# Substitutions in a minibinder against a barstar domain-containing protein

The target was a barstar (barnase inhibitor) domain-containing protein from Actinomycetes, possibly a single domain of it.

Target sequence: MARTLLFDASELPPGGWDRLDWLLLRESHVHRCADGPTLDSAVAKLERLDYKVVRLAAGSWRDGSDMHAALANALDFPGYYGRTLDALNDVLWDVAGYAYGSDPTTTGTVLALDGFERFAAGEPGTADAFLDIFASRARTALVMGHPMLCLVESRTEFPPVGATPVLRWP

Starting binder sequence: SKKREEVLDFFKKLKKVKDPEKRDELLQEGLKELKDNPLFVNAAKIYRFFALFYGPEKQDEILEILIEEIEKIEND

All structures and binding effects described here were computed, and none were measured.

## Round 1: asparagine 42 to aspartate

The modelled interaction became much weaker. On the binder's third helix, Asn42 had rested against target Phe7 and hydrogen-bonded to the backbone of target Leu142 and Val143. Asp42 lost these contacts and lay against target Met144 and Gly145. Aspartate lacks asparagine's hydrogen-bond donor, and its charge probably sat poorly near backbone carbonyls. The starting design remained the template.

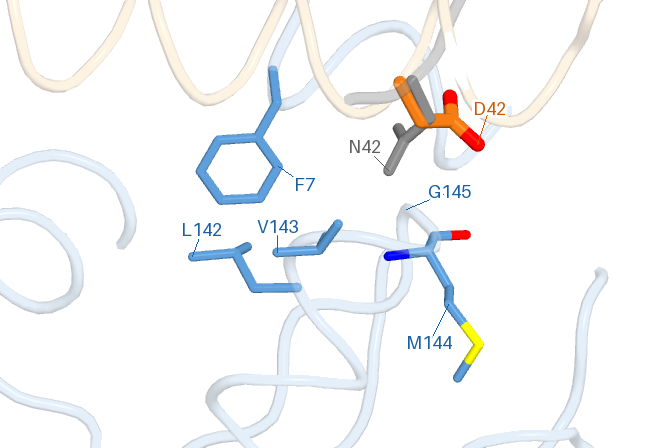
Asparagine 42 to aspartate near target Phe7 and Leu142 to Gly145, with the old side chain gray, the new one orange and target residues blue. These views use one predicted model apiece and draw its polar contacts as dashes; some don't hold up in repeat predictions, and the text doesn't count them.

## Round 2: leucine 52 to lysine, phenylalanine 53 to methionine, glutamate 69 to lysine

This combination was strongly disfavored by the calculation, and no reliable binding arrangement emerged. Binder Leu52 and Phe53 had touched target Leu12 and Arg26, respectively. Glu69, on the binder's fourth helix, had formed a salt bridge with target Arg139. Lysine there would probably repel the arginine, though the substitutions were not tested separately.

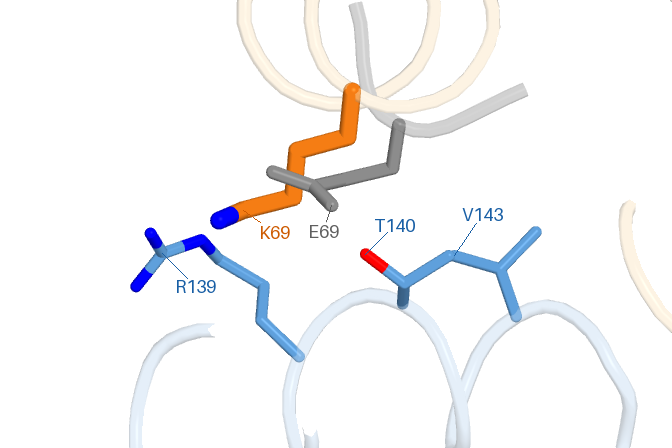
Glutamate 69 to lysine, overlaid on the earlier pose, with target Arg139, Thr140 and Val143.

## Round 3: asparagine 42 to tryptophan, phenylalanine 49 to glutamine, glutamate 69 to aspartate

The variant underperformed badly in silico and could not be placed with confidence. Binder Phe49 had lain against target Leu12, Trp22 and Arg26, a largely nonpolar surface that glutamine would cover poorly. Bulk at binder position 42 and shorter reach at 69 may also have contributed.

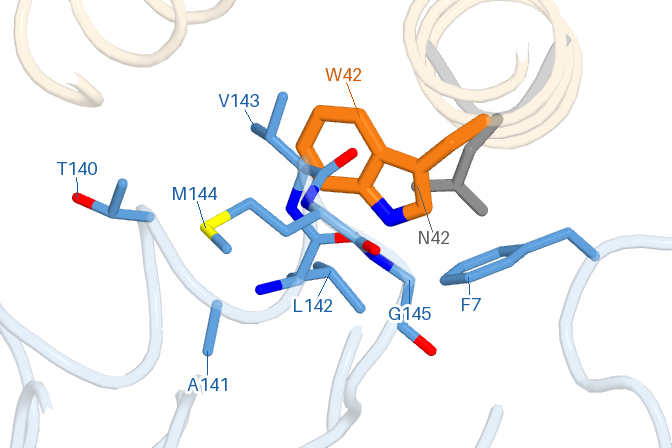
Asparagine 42 to tryptophan, overlaid on the earlier pose, with target Phe7 and Thr140 to Gly145.

## Round 4: phenylalanine 53 to tyrosine

The substitution was predicted to stabilize the complex. Binder Tyr53 kept the ring's contact with target Arg26 and added packing and a hydrogen bond with target Glu27. The hydroxyl apparently supplied a donor for that carboxylate without sacrificing the aromatic surface. Binder Glu69 also settled against target Thr140. This design became the template.

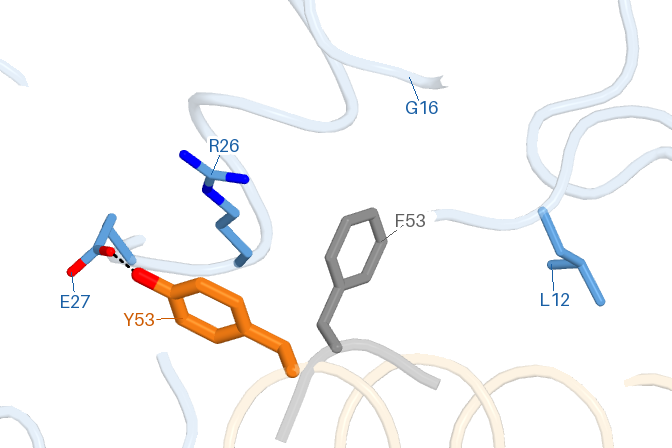
Phenylalanine 53 to tyrosine, with target Leu12, Gly16, Arg26 and Glu27.

## Round 5: asparagine 42 to glutamine, phenylalanine 49 to methionine, lysine 58 to arginine

Together these weakened the modelled interaction sharply. Binder Gln42 touched target Gly145 but lost asparagine's backbone hydrogen bonds. Binder Phe49 had spanned target Phe7, Trp22, Leu25 and Arg26, whereas methionine reached only Phe7. Binder Lys58 had merely grazed target Leu167, and arginine found no lasting partner, so the first two changes were the likelier causes.

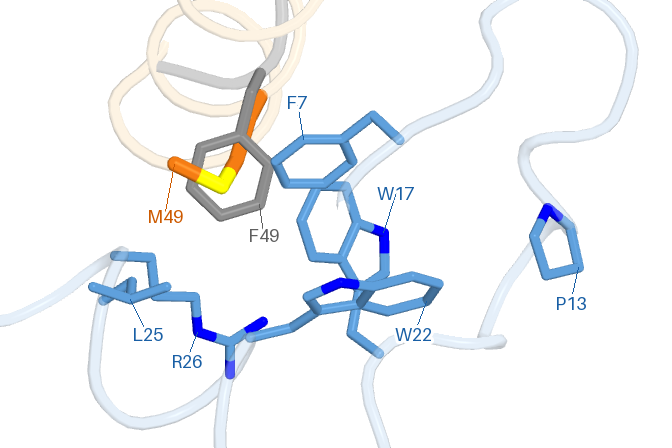
Phenylalanine 49 to methionine, with target Phe7, Pro13, Trp17, Trp22, Leu25 and Arg26.

## Round 6: asparagine 42 to glutamate, arginine 48 to methionine, tyrosine 54 to phenylalanine

The calculation heavily disfavored this set and gave no dependable pose. Binder Arg48 had had no consistent partner, but Asn42 and Tyr54 had both hydrogen-bonded to the target's backbone, the latter at Arg26. Neither glutamate nor phenylalanine offers a side-chain donor, which may explain the result.

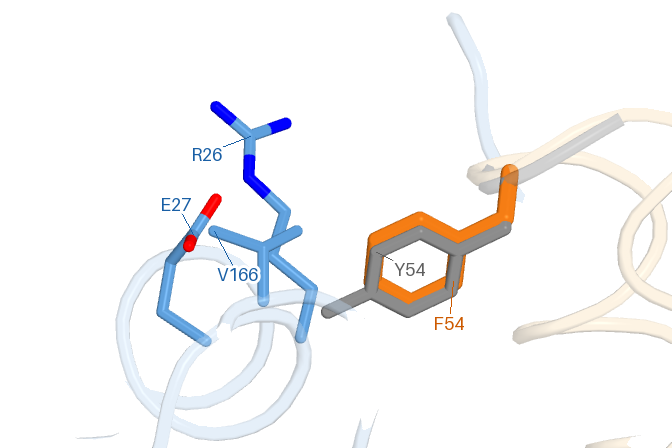
Tyrosine 54 to phenylalanine, overlaid on the earlier pose, with target Arg26, Glu27 and Val166.

## Round 7: phenylalanine 50 to valine

A large destabilization of the complex was predicted. Binder Phe50 had reached from the third helix to target Arg26, Leu142 and Trp169, while Val50 made no persistent contact. Valine is also hydrophobic, but was probably too small to fill the space. New contact between binder Ile46 and target Val143 did not compensate.

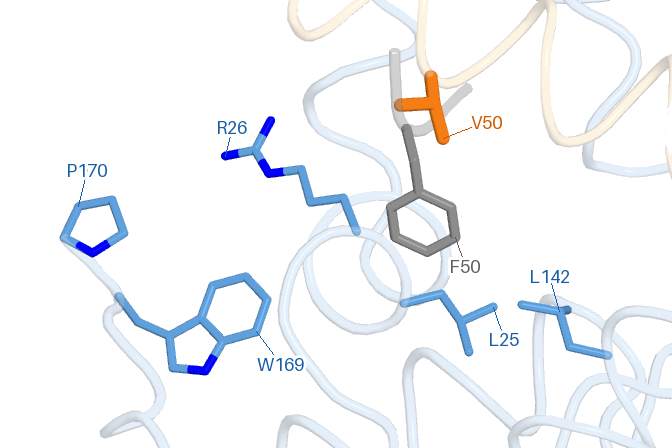
Phenylalanine 50 to valine, with target Leu25, Arg26, Leu142, Trp169 and Pro170.

## Round 8: isoleucine 46 to threonine, leucine 66 to isoleucine, aspartate 76 to histidine

This variant outperformed the template in silico. Binder Ile46 had touched target Leu142 and Trp169; threonine stayed against Leu142 and added a hydrogen bond to its backbone. Binder Ile66 gave up leucine's contacts with target Val143 and Trp169. At the binder's C-terminus, His76 lay against target Trp93, where aspartate had no steady partner in the template.

Binder Ala43 also gained a backbone-to-backbone hydrogen bond with target Val143, and binder Asn42 nestled against target Met144 and Gly145. A closer fit along this stretch may have helped, although no substitution could be credited alone. All three were carried into the new template.

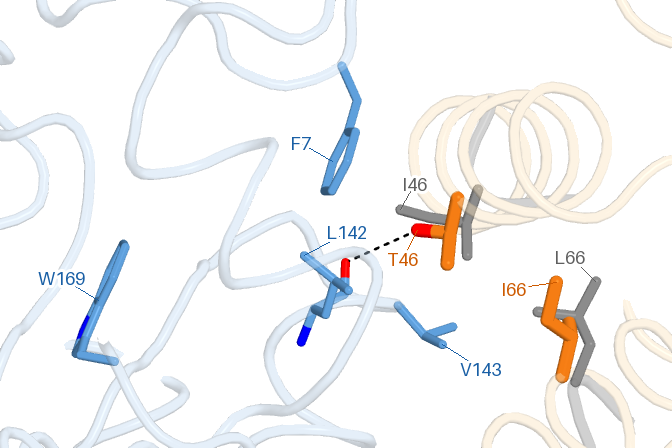
Isoleucine 46 to threonine and leucine 66 to isoleucine, with target Phe7, Leu142, Val143 and Trp169.

## Round 9: phenylalanine 49 to histidine, glutamate 69 to glutamine, histidine 76 to valine

The modelled interaction was far weaker, and the binder shifted position. Its His49 met target Thr107, away from the patch around target Trp17 and Trp22 that phenylalanine had covered. Binder Gln69 lost the salt bridge to target Arg139 and the hydrogen bonds to target Thr140, and binder Val76 no longer held target Trp93. Any of these losses could have contributed.

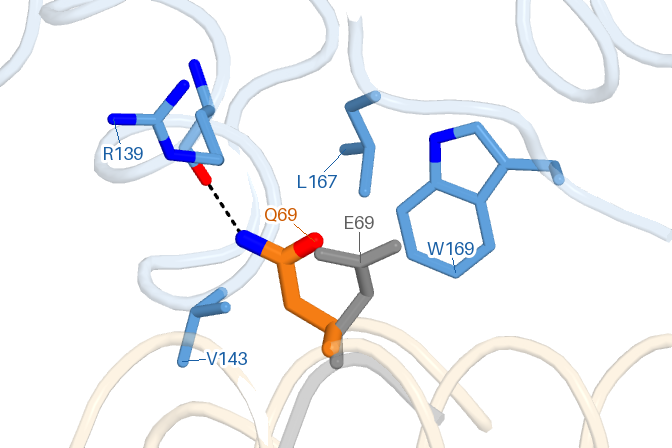
Glutamate 69 to glutamine, with the old binder overlaid on the new pose, near target Arg139, Val143, Leu167 and Trp169.

## Round 10: leucine 39 to valine, lysine 45 to valine, tyrosine 53 to lysine

These substitutions were predicted to destabilize the complex greatly. Binder Val39 lost leucine's faint contact with target Val143, while binder Val45 met target Phe7 more fully than lysine had. Binder Lys53 formed a salt bridge with target Glu27 but lacked tyrosine's contact with target Trp17. The backbone hydrogen bonds involving binder Ala43 and Thr46 also disappeared. The new charge pair apparently could not offset these losses.

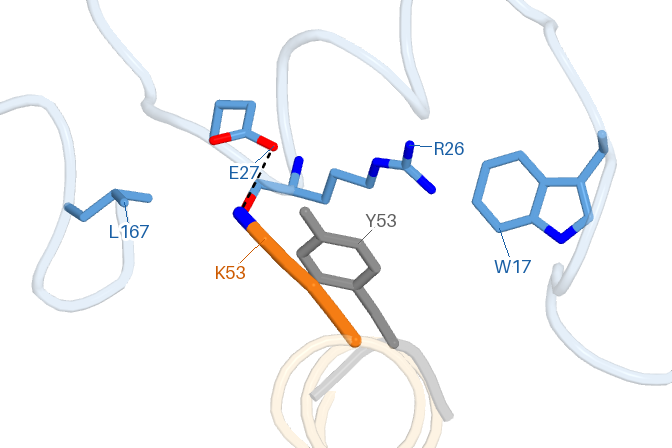
Tyrosine 53 to lysine, with target Trp17, Arg26, Glu27 and Leu167.

## Round 11: glutamate 69 to aspartate

On its own, this substitution was strongly disfavored by the calculation. Binder Asp69 kept the salt bridge with target Arg139, and binder Glu68 added another, but the hydrogen bonds to target Thr140 and its backbone vanished. Charge therefore seemed insufficient: glutamate's extra methylene probably let it reach both partners.

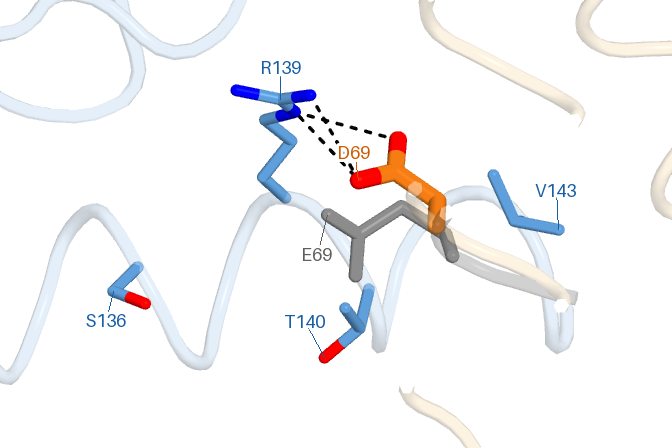
Glutamate 69 to aspartate, with target Ser136, Arg139, Thr140 and Val143.

## Round 12: isoleucine 73 to tyrosine

The variant underperformed in silico. Near the end of the binder's fourth helix, Ile73 had fitted among target Trp93, Thr140 and Met144. Tyrosine retained only Met144, suggesting that a long, flat ring suited this recess less well. Binder Leu39 and Ile66 gained contacts, but the template stood.

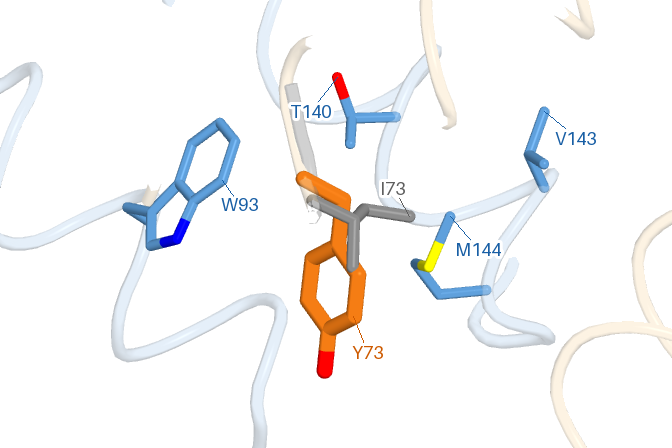
Isoleucine 73 to tyrosine, with target Trp93, Thr140, Val143 and Met144.

## Round 13: leucine 52 to isoleucine, glutamate 69 to aspartate, histidine 76 to alanine

The modelled interaction weakened greatly. Binder Leu52 had covered target Leu12 and Trp17, but isoleucine only brushed Trp17. Binder Ala76 still touched target Trp93. Binder Asp69 again lost the hydrogen bonds to target Thr140 and, given round 11, could have accounted for much of the decline.

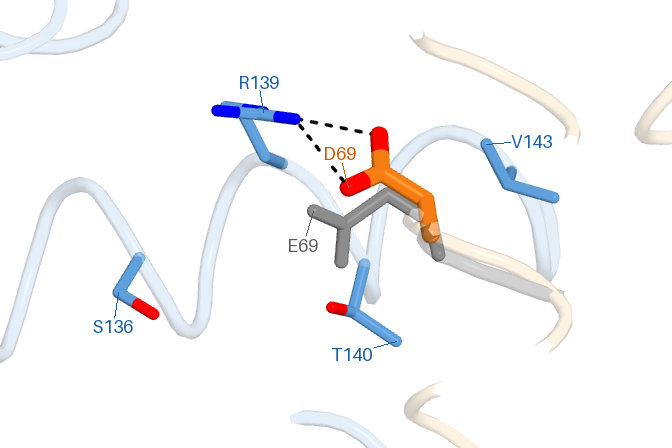
Glutamate 69 to aspartate, with target Ser136, Arg139, Thr140 and Val143.

## Round 14: phenylalanine 49 to tyrosine, phenylalanine 50 to valine, glutamate 69 to aspartate

This design fell far behind the template in silico, with no trustworthy placement. Binder Val50 and Asp69 had each been strongly disfavored alone, probably for lack of reach. The round therefore revealed little about whether the patch around target Trp22 could accept a hydroxyl at binder position 49.

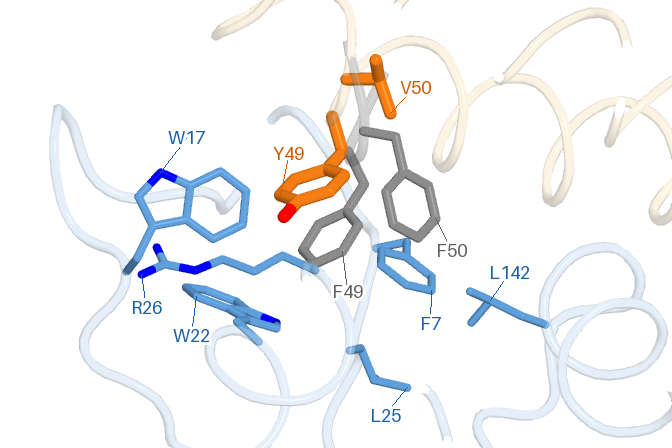
Phenylalanine 49 to tyrosine and phenylalanine 50 to valine, overlaid on the earlier pose, with target Phe7, Trp17, Trp22, Leu25, Arg26 and Leu142.

## Round 15: isoleucine 70 to phenylalanine, lysine 72 to glycine, isoleucine 73 to methionine

The complex was predicted to be much less stable. Binder Phe70 met target Val143 more fully than isoleucine had, but binder Met73 lost target Thr140. Binder Gly72 removed a positive charge near target Arg139, along with most of lysine's contact with target Trp93. These mixed changes did not readily explain so large a drop; glycine may have loosened the fourth helix.

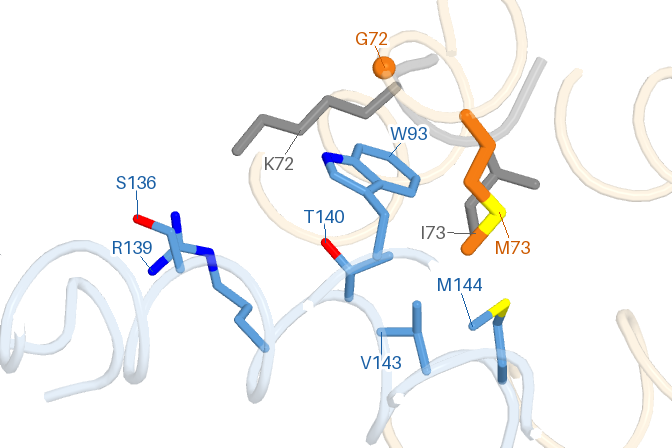
Isoleucine 73 to methionine and lysine 72 to glycine, with target Trp93, Ser136, Arg139, Thr140, Val143 and Met144.

## Round 16: asparagine 42 to methionine

The calculation disfavored this substitution. Binder Met42 preserved the packing against target Met144 and Gly145 but lost the hydrogen bond that asparagine made to the Met144 backbone in this template. Binder Lys72 and Ile73 also left target Trp93, although binder His76 gained a hydrogen bond to it. Packing alone seemed unable to replace the short amide.

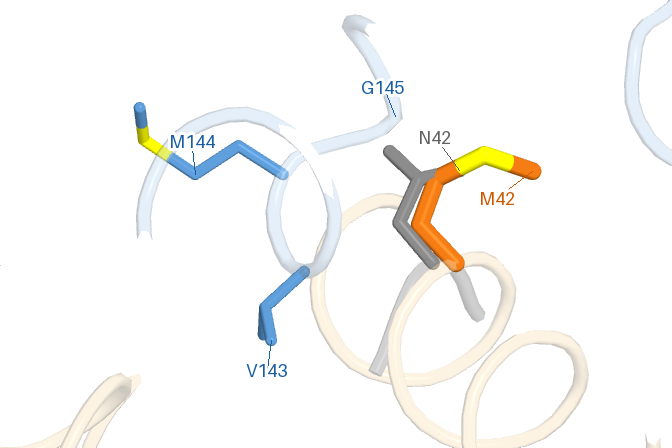
Asparagine 42 to methionine, with target Val143, Met144 and Gly145.

## The final design

The round 8 template was the best overall and far outperformed the starting design in silico, with a confidently predicted interface. It carried phenylalanine 53 to tyrosine, isoleucine 46 to threonine, leucine 66 to isoleucine and aspartate 76 to histidine.

Final binder sequence: SKKREEVLDFFKKLKKVKDPEKRDELLQEGLKELKDNPLFVNAAKTYRFFALYYGPEKQDEILEIIIEEIEKIENH

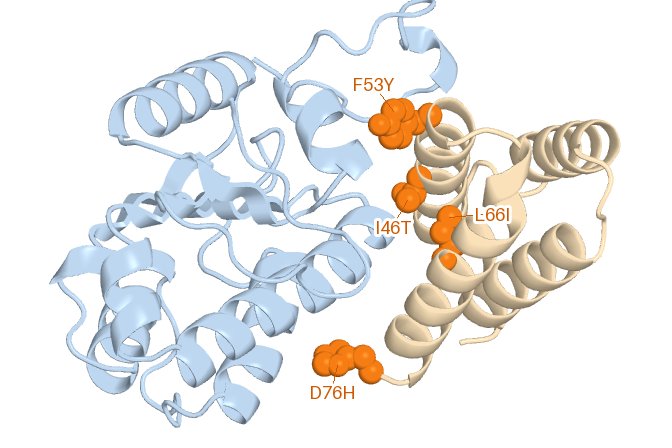
The final complex, with the target pale blue, the binder pale orange and side chains that differ from the start as orange spheres.

## What the target wants from a binder

On the binder's third helix, the predictions favored large nonpolar side chains: Phe49, Phe50 and Leu52 covered the target surface formed by Phe7, Leu12, Trp17, Trp22, Leu25, Arg26 and Leu142. At binder position 53 they favored tyrosine, whose hydroxyl could reach target Glu27. Along the target backbone from Leu142 to Met144, they favored short, neutral hydrogen-bonding residues, namely binder Asn42 and Thr46, although threonine was introduced only in combination.

On the fourth helix, the predictions favored Glu69, charged and long enough to engage both target Arg139 and Thr140, and a compact, branched Ile73 beside target Trp93 and Met144.

The clearest changes to avoid, each disfavored alone, were aspartate or methionine at binder position 42, valine at 50, aspartate at 69 and tyrosine at 73. Every variant that replaced Phe49 also underperformed in silico, though always alongside other substitutions.